The target is an HPt domain-containing protein from Nitrospira.

Target sequence: MSEYAAILDLPAALNRLDGDKELFLTLAGMFLERTVQDIVSIRAALDAHDLPRLAKEAHRLKGSAMEFCAAPMVEAAKQLEHSARSGVANDMSVLYGTMQQELDRLTTALEAIIHTGFPE

Starting binder sequence: QQQQQQRRRRIFNHILNFSRELYEDYLRYRRRLEDDDDVDEELRRRVERLAQLLRELYRHVIRRFDPEFREEFARELRDVDPDFDLEDFLNQ

Here is the predicted structure of the unmutated complex.
């Protein structure tokens, strides 16, 4: 638990699901499955300078991270989304890199919970 | 009582949103697999994994919610796939 606290608020995430750990693990698996495509889609939108699509994809990822109460991932996705909507492109590669780093942290934590179970 | 119903509705909507998104992915990948003469083993594994996750989530719907919610759930998925049948999907 404490080792994950910098990545997601696990008690809050479980409370949103009425403490249903099996549901949490199923949703975590679904999130992990989708992030493979999410990264591909965001990278493609970034490379094509397709700002509306980039904003849409970042917004969706933000929503998913909010369901896990993963504040750092939410903030990283929000910044990328906002940059894409405003059209200010100077820092988008940096914002993408930050988002990718936070996503790696979140997916690693979720994989650990799936494999080793919930901390006490 | 009203707060409990709001919380139950919120959880249901959350499950429905995840399920709808993943089911759309599942349909897209399954159709590619059915249309392609060449067998792509990575695509096949992905389709199988998505189906497993969807069945796990749908079992939660059956276990946690009254038939009225289950009927709403199936109806929403038929908006994406008119042939969707919850029982048939679970027995695959």
């Amino acid at each position: 638990m404490s080792e994950y606290a910098a990545i997601l608020d696990l008690p809050a995430a479980l409370n949103r699901l009425d403490g249903d750990k099996e549901l949490f693990l199923t949703l975590a698996g679904m999130f992990l499955e989708r992030t493979v495509q999410d990264i591909v889609s965001i990278r493609a939108a970034l490379d094509a300078h397709d700002l509306p699509r980039l904003a849409k994809e970042a917004h969706r990822l933000k929503g998913s991270a909010m369901e896990f109460c993963a504040a750092p991932m939410v903030e990283a996705a929000k910044q990328l989304e906002h940059s894409a909507r405003s059209g200010v492109a100077n820092d988008m590669s940096v914002l993408y890199g930050t988002m990718q780093q936070e996503l790696d942290r979140l997916t690693t934590a979720l994989e650990a919970i799936i494999h080793t179970g919930f901390p006490e | 009582q009203q707060q409990q119903q709001q919380r139950r509705r919120r959880i249901f909507n959350h499950i429905l949103n995840f399920s709808r998104e993943l089911y759309e992915d599942y349909l897209r990948y399954r159709r590619r697999l059915e249309d392609d003469d060449d067998v792509d083993e990575e695509l096949r594994r992905r389709v199988e994994r998505l189906a497993q996750l969807l069945r796990e989530l749908y079992r939660h719907v059956i276990r946690r919610f009254d038939p009225e919610f289950r009927e709403e759930f199936a109806r929403e998925l038929r908006d994406v796939d008119p042939d969707f049948d919850l029982e048939d999907f679970l027995n695959q």

Every structure and binding outcome here is predicted by computation, and none is measured.

## Design 1

Does Q1N/L50I do anything to predicted binding? Yes, it strengthens it. On the binder's second helix, I50 rests against target E33 as leucine did, while loop position 1 makes no lasting contact either way. Binder E21 gains contact with target R34, and binder R49 stops packing against target E33. These shifts do not clearly explain the gain. This design becomes the template, the best so far, on which further mutations are made.

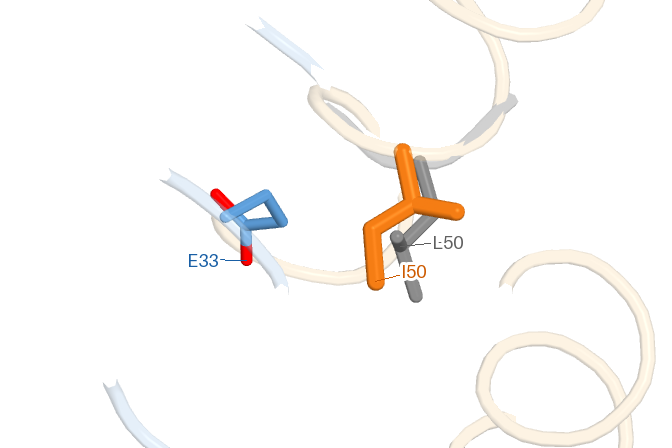
L50I beside target E33, with the old side chain gray, the new one orange and target residues blue. Here and below, any dashes link polar atoms that lie close in one sampled model; the text follows the consensus of the predictions, so the two can differ.

## Design 2

Is R7Q/L53E expected to bind worse than the template? Yes, far worse. Q7, on the first helix, keeps arginine's hydrogen bond to the backbone of target N15 but loses its salt bridge to D18. E53 still lies against target G29 and M30, but brings a negative charge close to E33. Repulsion and lost charge pairing probably both contribute.

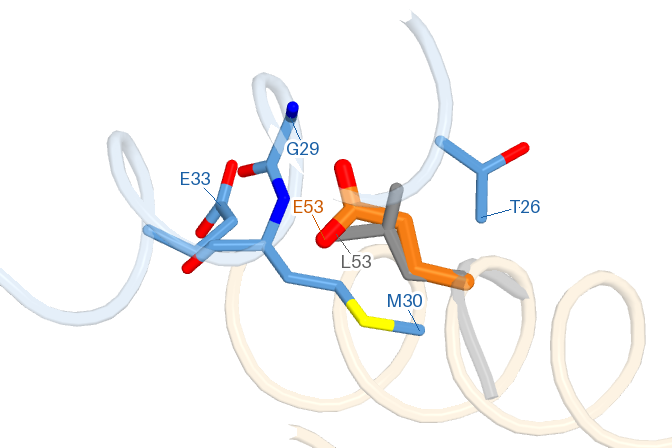
L53E with target T26, G29, M30 and E33.

## Design 3

Before ordering I50Y, should we expect better or worse binding than the template? Worse; predicted binding drops. Tyrosine still touches target E33, but binder F18 loses target M30, and binder D25 trades its salt bridge with target R34 for one with R60. The ring may be too bulky here, disturbing the neighboring helix.

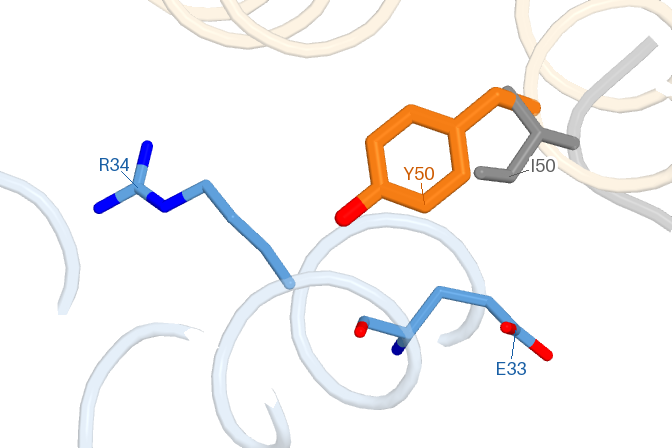
I50Y with target E33 and R34.

## Design 4

Is L53I/L54Y/L57F a better, worse or equivalent binder? A much worse one, by prediction. I53 keeps target M30 but exchanges G29 for E33, Y54 loses leucine's faint touch on target M30, and F57 still meets target T26 and M30. Reshaping these leucines plausibly spoils the fit, though no single mutation can be blamed.

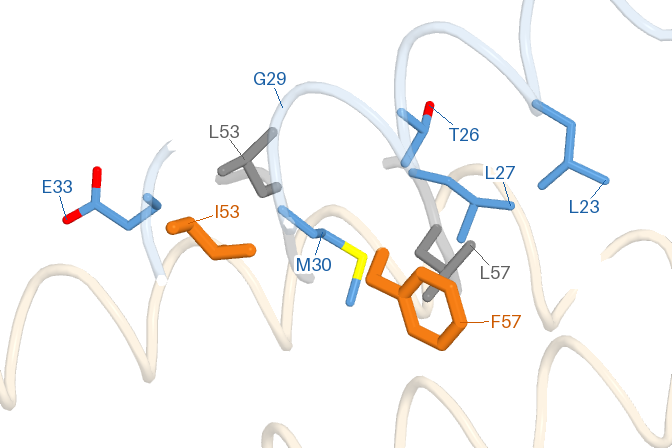
L53I/L57F with target L23, T26, L27, G29, M30 and E33.

## Design 5

Relative to the template, is R7E/L53F/L57F tighter or looser? Looser, as modelled. E7 loses arginine's links to target N15 and D18. The phenylalanines reach more of the target's helix, but the binder shifts, and its I11, H14 and I15 lose their packing against target L17, E67 and L23, respectively. Bulk on one helix seems to dislodge the other.

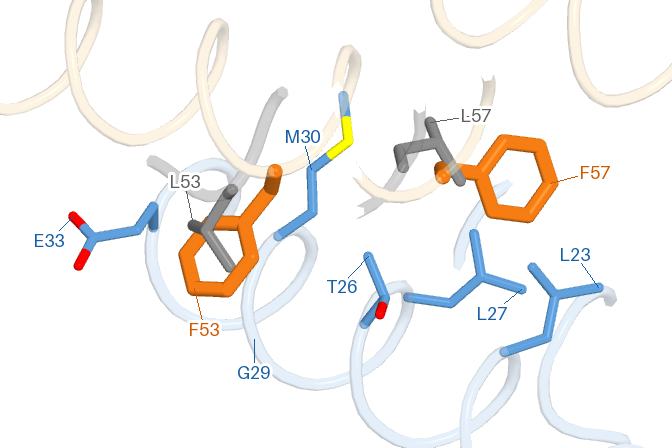
L53F/L57F with target L23, T26, L27, G29, M30 and E33.

## Design 6

Does Q5E/D25L/H60Y change binding at all? Yes, it is predicted to strengthen it. L25, on the first helix, gives up a salt bridge to target R34 and instead lies along R34 and Q37, whose carbon stems can suit a nonpolar neighbor. Y60, on the second, keeps target L23 and adds packing and a hydrogen bond with D20. Position 5 stays clear of the target. Credit cannot be divided, and all three mutations enter the template.

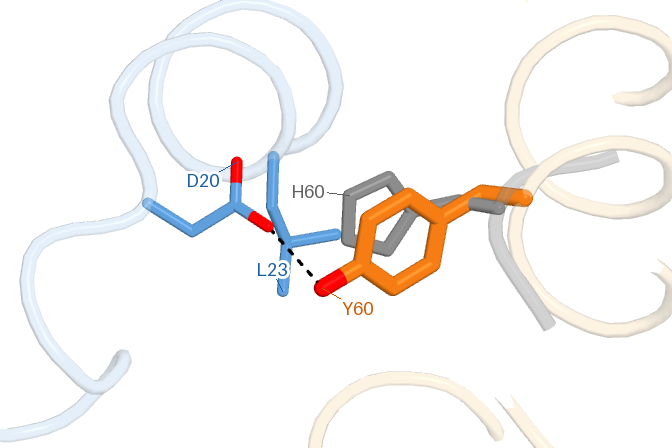
H60Y with target D20 and L23.

## Design 7

Is Y60F going to bind worse? Yes, the prediction is worse. The ring still sits against target D20 and L23, but without the hydroxyl it cannot hydrogen-bond to D20. This lone change suggests that the bond matters.

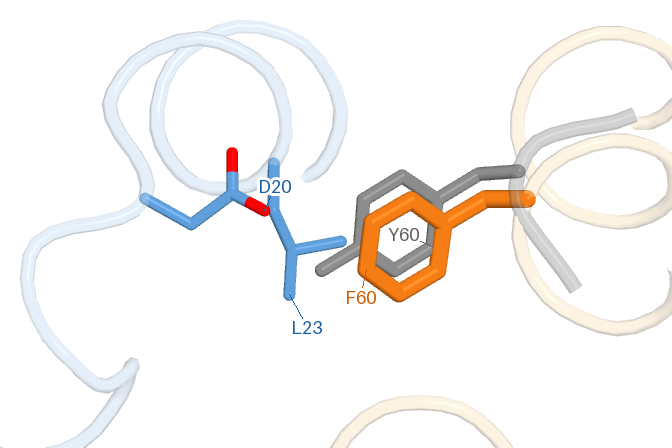
Y60F with target D20 and L23.

## Design 8

Would ordering Y29V/R49K/R63M get us better or worse binding than the template? Far worse; predicted binding falls sharply. V29 loses tyrosine's hydrogen bond to target Q37. K49 touches target E33 without arginine's salt bridge, and M63 loses the bridge to target E22. Shedding these polar links together probably explains the drop.

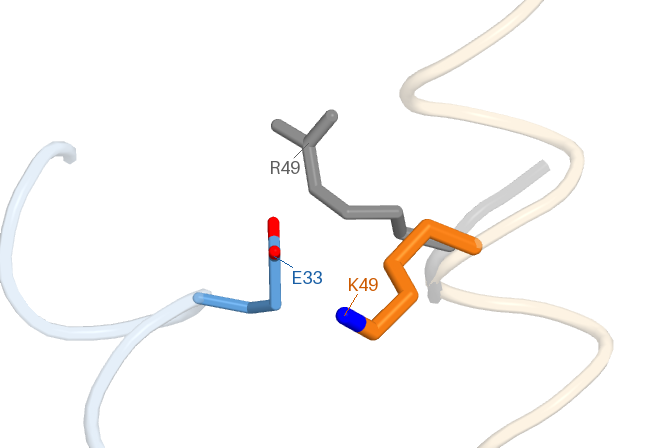
R49K with target E33.

## Design 9

How does E21V/L22Q rate: better, worse or equivalent? It is a worse binder in the prediction. V21 touches target R34 but loses the backbone hydrogen bond to it and the salt bridge to R60. Q22 keeps target M30 and lets go of R34. This stretch of the first helix appears to prefer an acid facing arginine and a nonpolar group beside methionine.

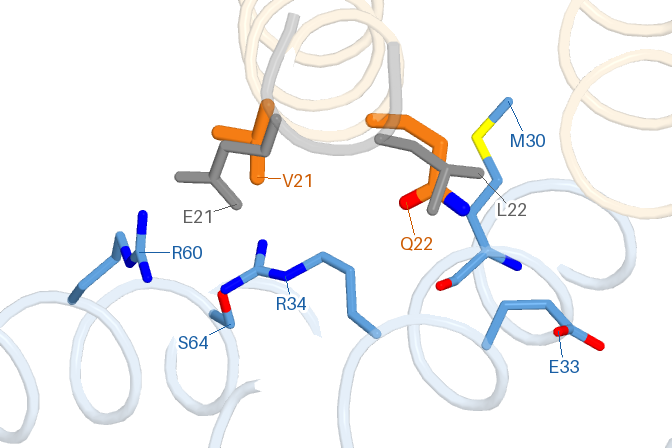
E21V/L22Q with target M30, E33, R34, R60 and S64.

## Design 10

Does R46F/L53Y/Y60W bind more tightly or loosely than the template? Much more loosely, as computed. F46 meets target Q37, giving up V36 and the salt bridge to E33. W60 keeps target L23 but loses D20. Y53 retains leucine's partners, target G29, M30 and E33. Lost polar bonds and added bulk are both plausible causes.

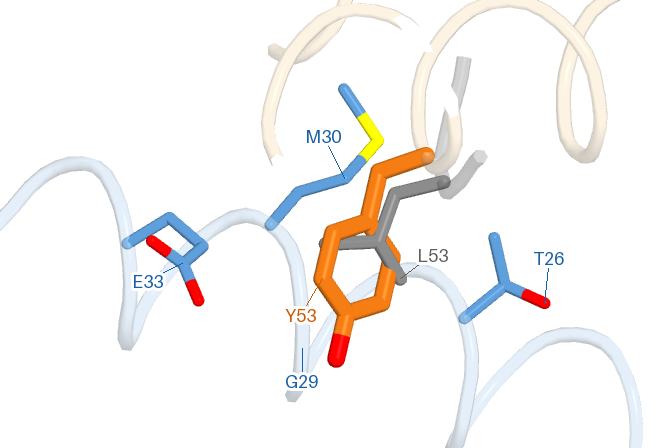
L53Y with target T26, G29, M30 and E33.

## Design 11

Does H14I have any effect on binding? Yes, predicted binding strengthens. On the first helix, histidine hydrogen-bonds to target R16 and E67, whereas isoleucine only retains the packing against E67. The contacts do not explain the gain, though a nonpolar side chain may be cheaper to bury here. H14I joins the template.

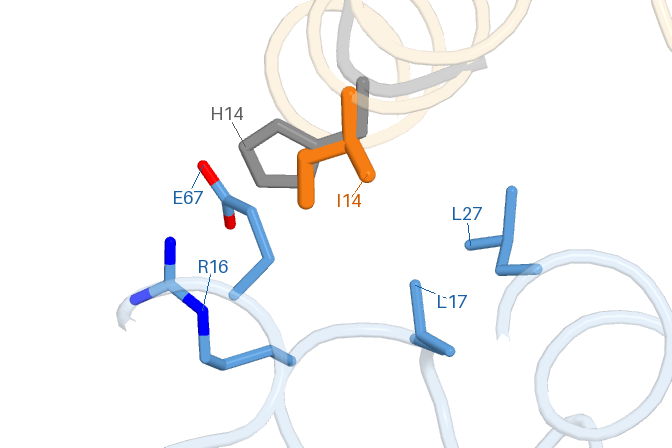
H14I with target R16, L17, L27 and E67.

## Design 12

Will I11D/S19L/L25N bind worse? Yes, it is predicted to be far worse. In the template, I11 nestles against target L17 and D18, S19 grazes target M30, and L25 lines target R34 and Q37. The variant cannot be placed reliably on the target, so its contacts are unknown. An aspartate facing nonpolar L17 and acidic D18 is one likely problem.

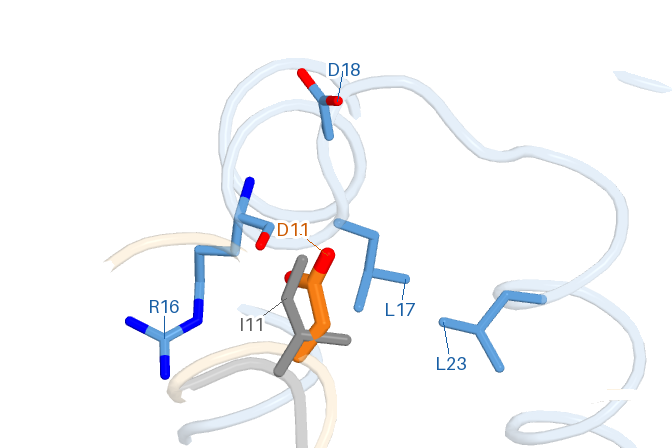
I11D with target R16, L17, D18 and L23.

## Design 13

If we order L33F/D36A/Y60H, should it bind better or worse than the template? Neither; predicted binding is about the same. Binder positions 33 and 36 remain off the interface. Like tyrosine, H60 here touches target L23 and hydrogen-bonds to D20, which may be why it is tolerated. The template stays unchanged.

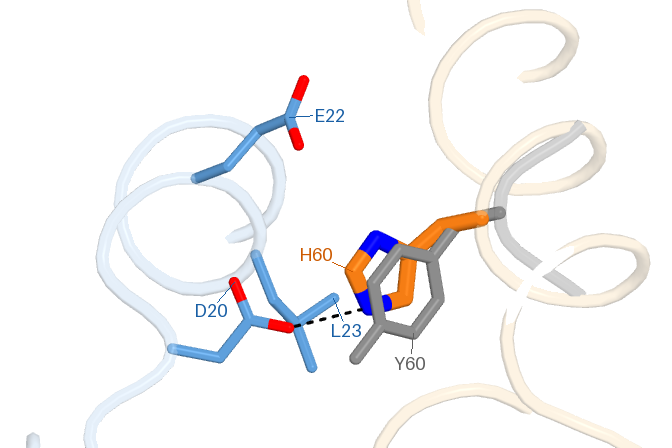
Y60H with target D20, E22 and L23.

## Design 14

Is E56R better, worse or equivalent? Equivalent, by prediction. On the second helix, glutamate only brushes target T26, while arginine hydrogen-bonds to it. That bond brings no evident benefit, and the mutation is not kept.

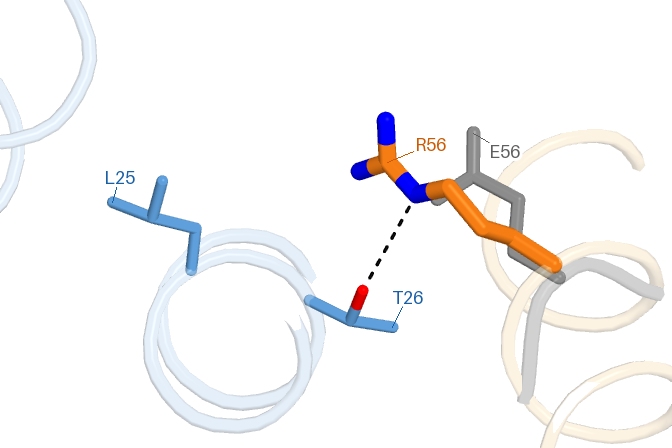
E56R with target L25 and T26.

## Design 15

Compared with the template, is E34A tighter or looser? Neither; modelled affinity is about level. Binder position 34, on the first helix, has no stable target contact with either side chain. The template keeps glutamate.

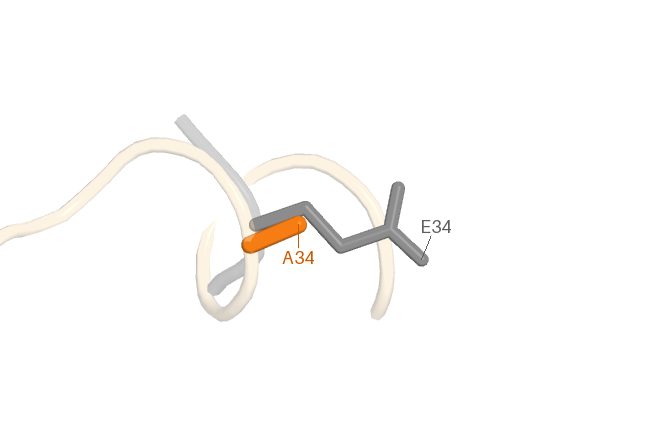
E34A, with no target residue close enough to draw.

## Design 16

Does L25I/R63L do anything to binding? Not really, it is predicted to be neutral. Isoleucine preserves leucine's contacts with target R34 and Q37. Binder R63 only skims target E22 in this template, so losing that touch probably costs little. Neither mutation is carried forward.

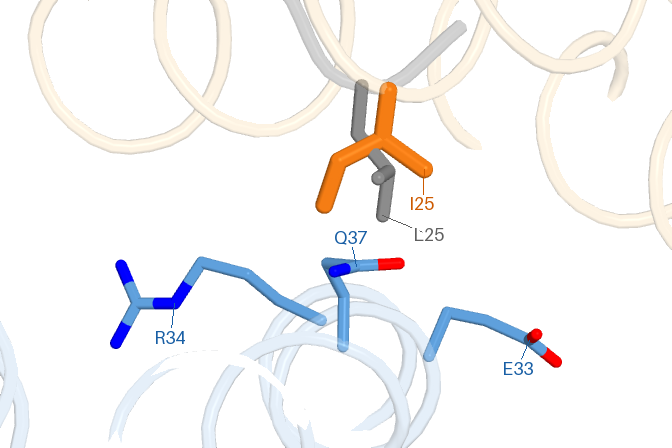
L25I with target E33, R34 and Q37.

## Design 17

Is R7A/Y29T going to bind worse? No, about equally, as predicted. A7 loses the salt bridge to target D18, and T29 the hydrogen bond to target Q37. Both links seem dispensable in this template, which cautions against blaming them alone for Designs 2 and 8. The template is retained.

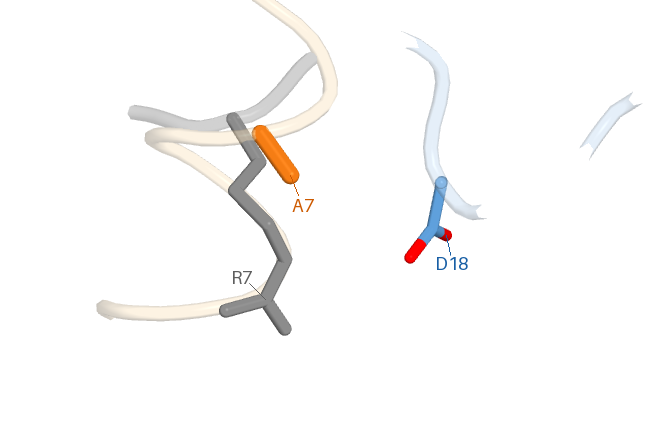
R7A with target D18.

## What the target wants

The best overall is Design 11, which carries Q1N/Q5E/H14I/D25L/L50I/H60Y and is predicted to bind far better than the start.

Final binder sequence: NQQQEQRRRRIFNIILNFSRELYELYLRYRRRLEDDDDVDEELRRRVERIAQLLRELYRYVIRRFDPEFREEFARELRDVDPDFDLEDFLNQ

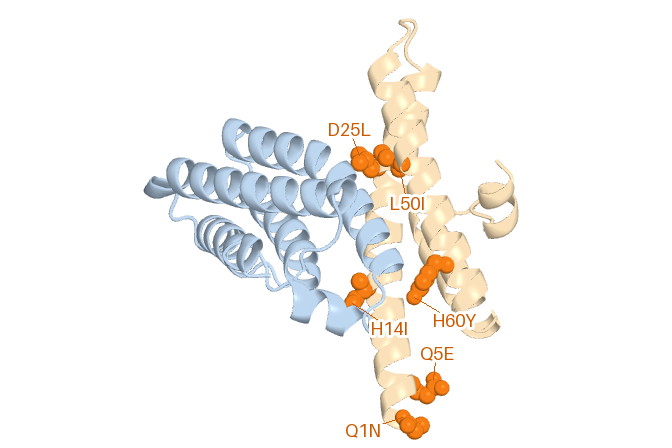
The final complex, with the target pale blue, the binder pale orange and side chains that differ from the start as orange spheres.

The predictions favor a nonpolar face spread across two binder helices. On the first, I11, I15, F18 and L22 cover target L17, L23, L27 and M30, I14 meets target E67, and leucine or isoleucine at 25 lines target R34 and Q37. On the second, I50, L53 and L57 follow the target's helix from T26 to E33.

Around that face, they favor a ring at binder position 60 that hydrogen-bonds to target D20, either tyrosine or histidine. The best design also keeps E21 facing target R60, R46 and R49 paired with target E33, and R64 paired with target D20.

They disfavor tyrosine at binder position 50 and phenylalanine at 60. With less certainty, since these mutations come in combinations, they also disfavor aromatic rings at 53 and 57, acids at 11 and 53, and giving up the salt bridges to target E33.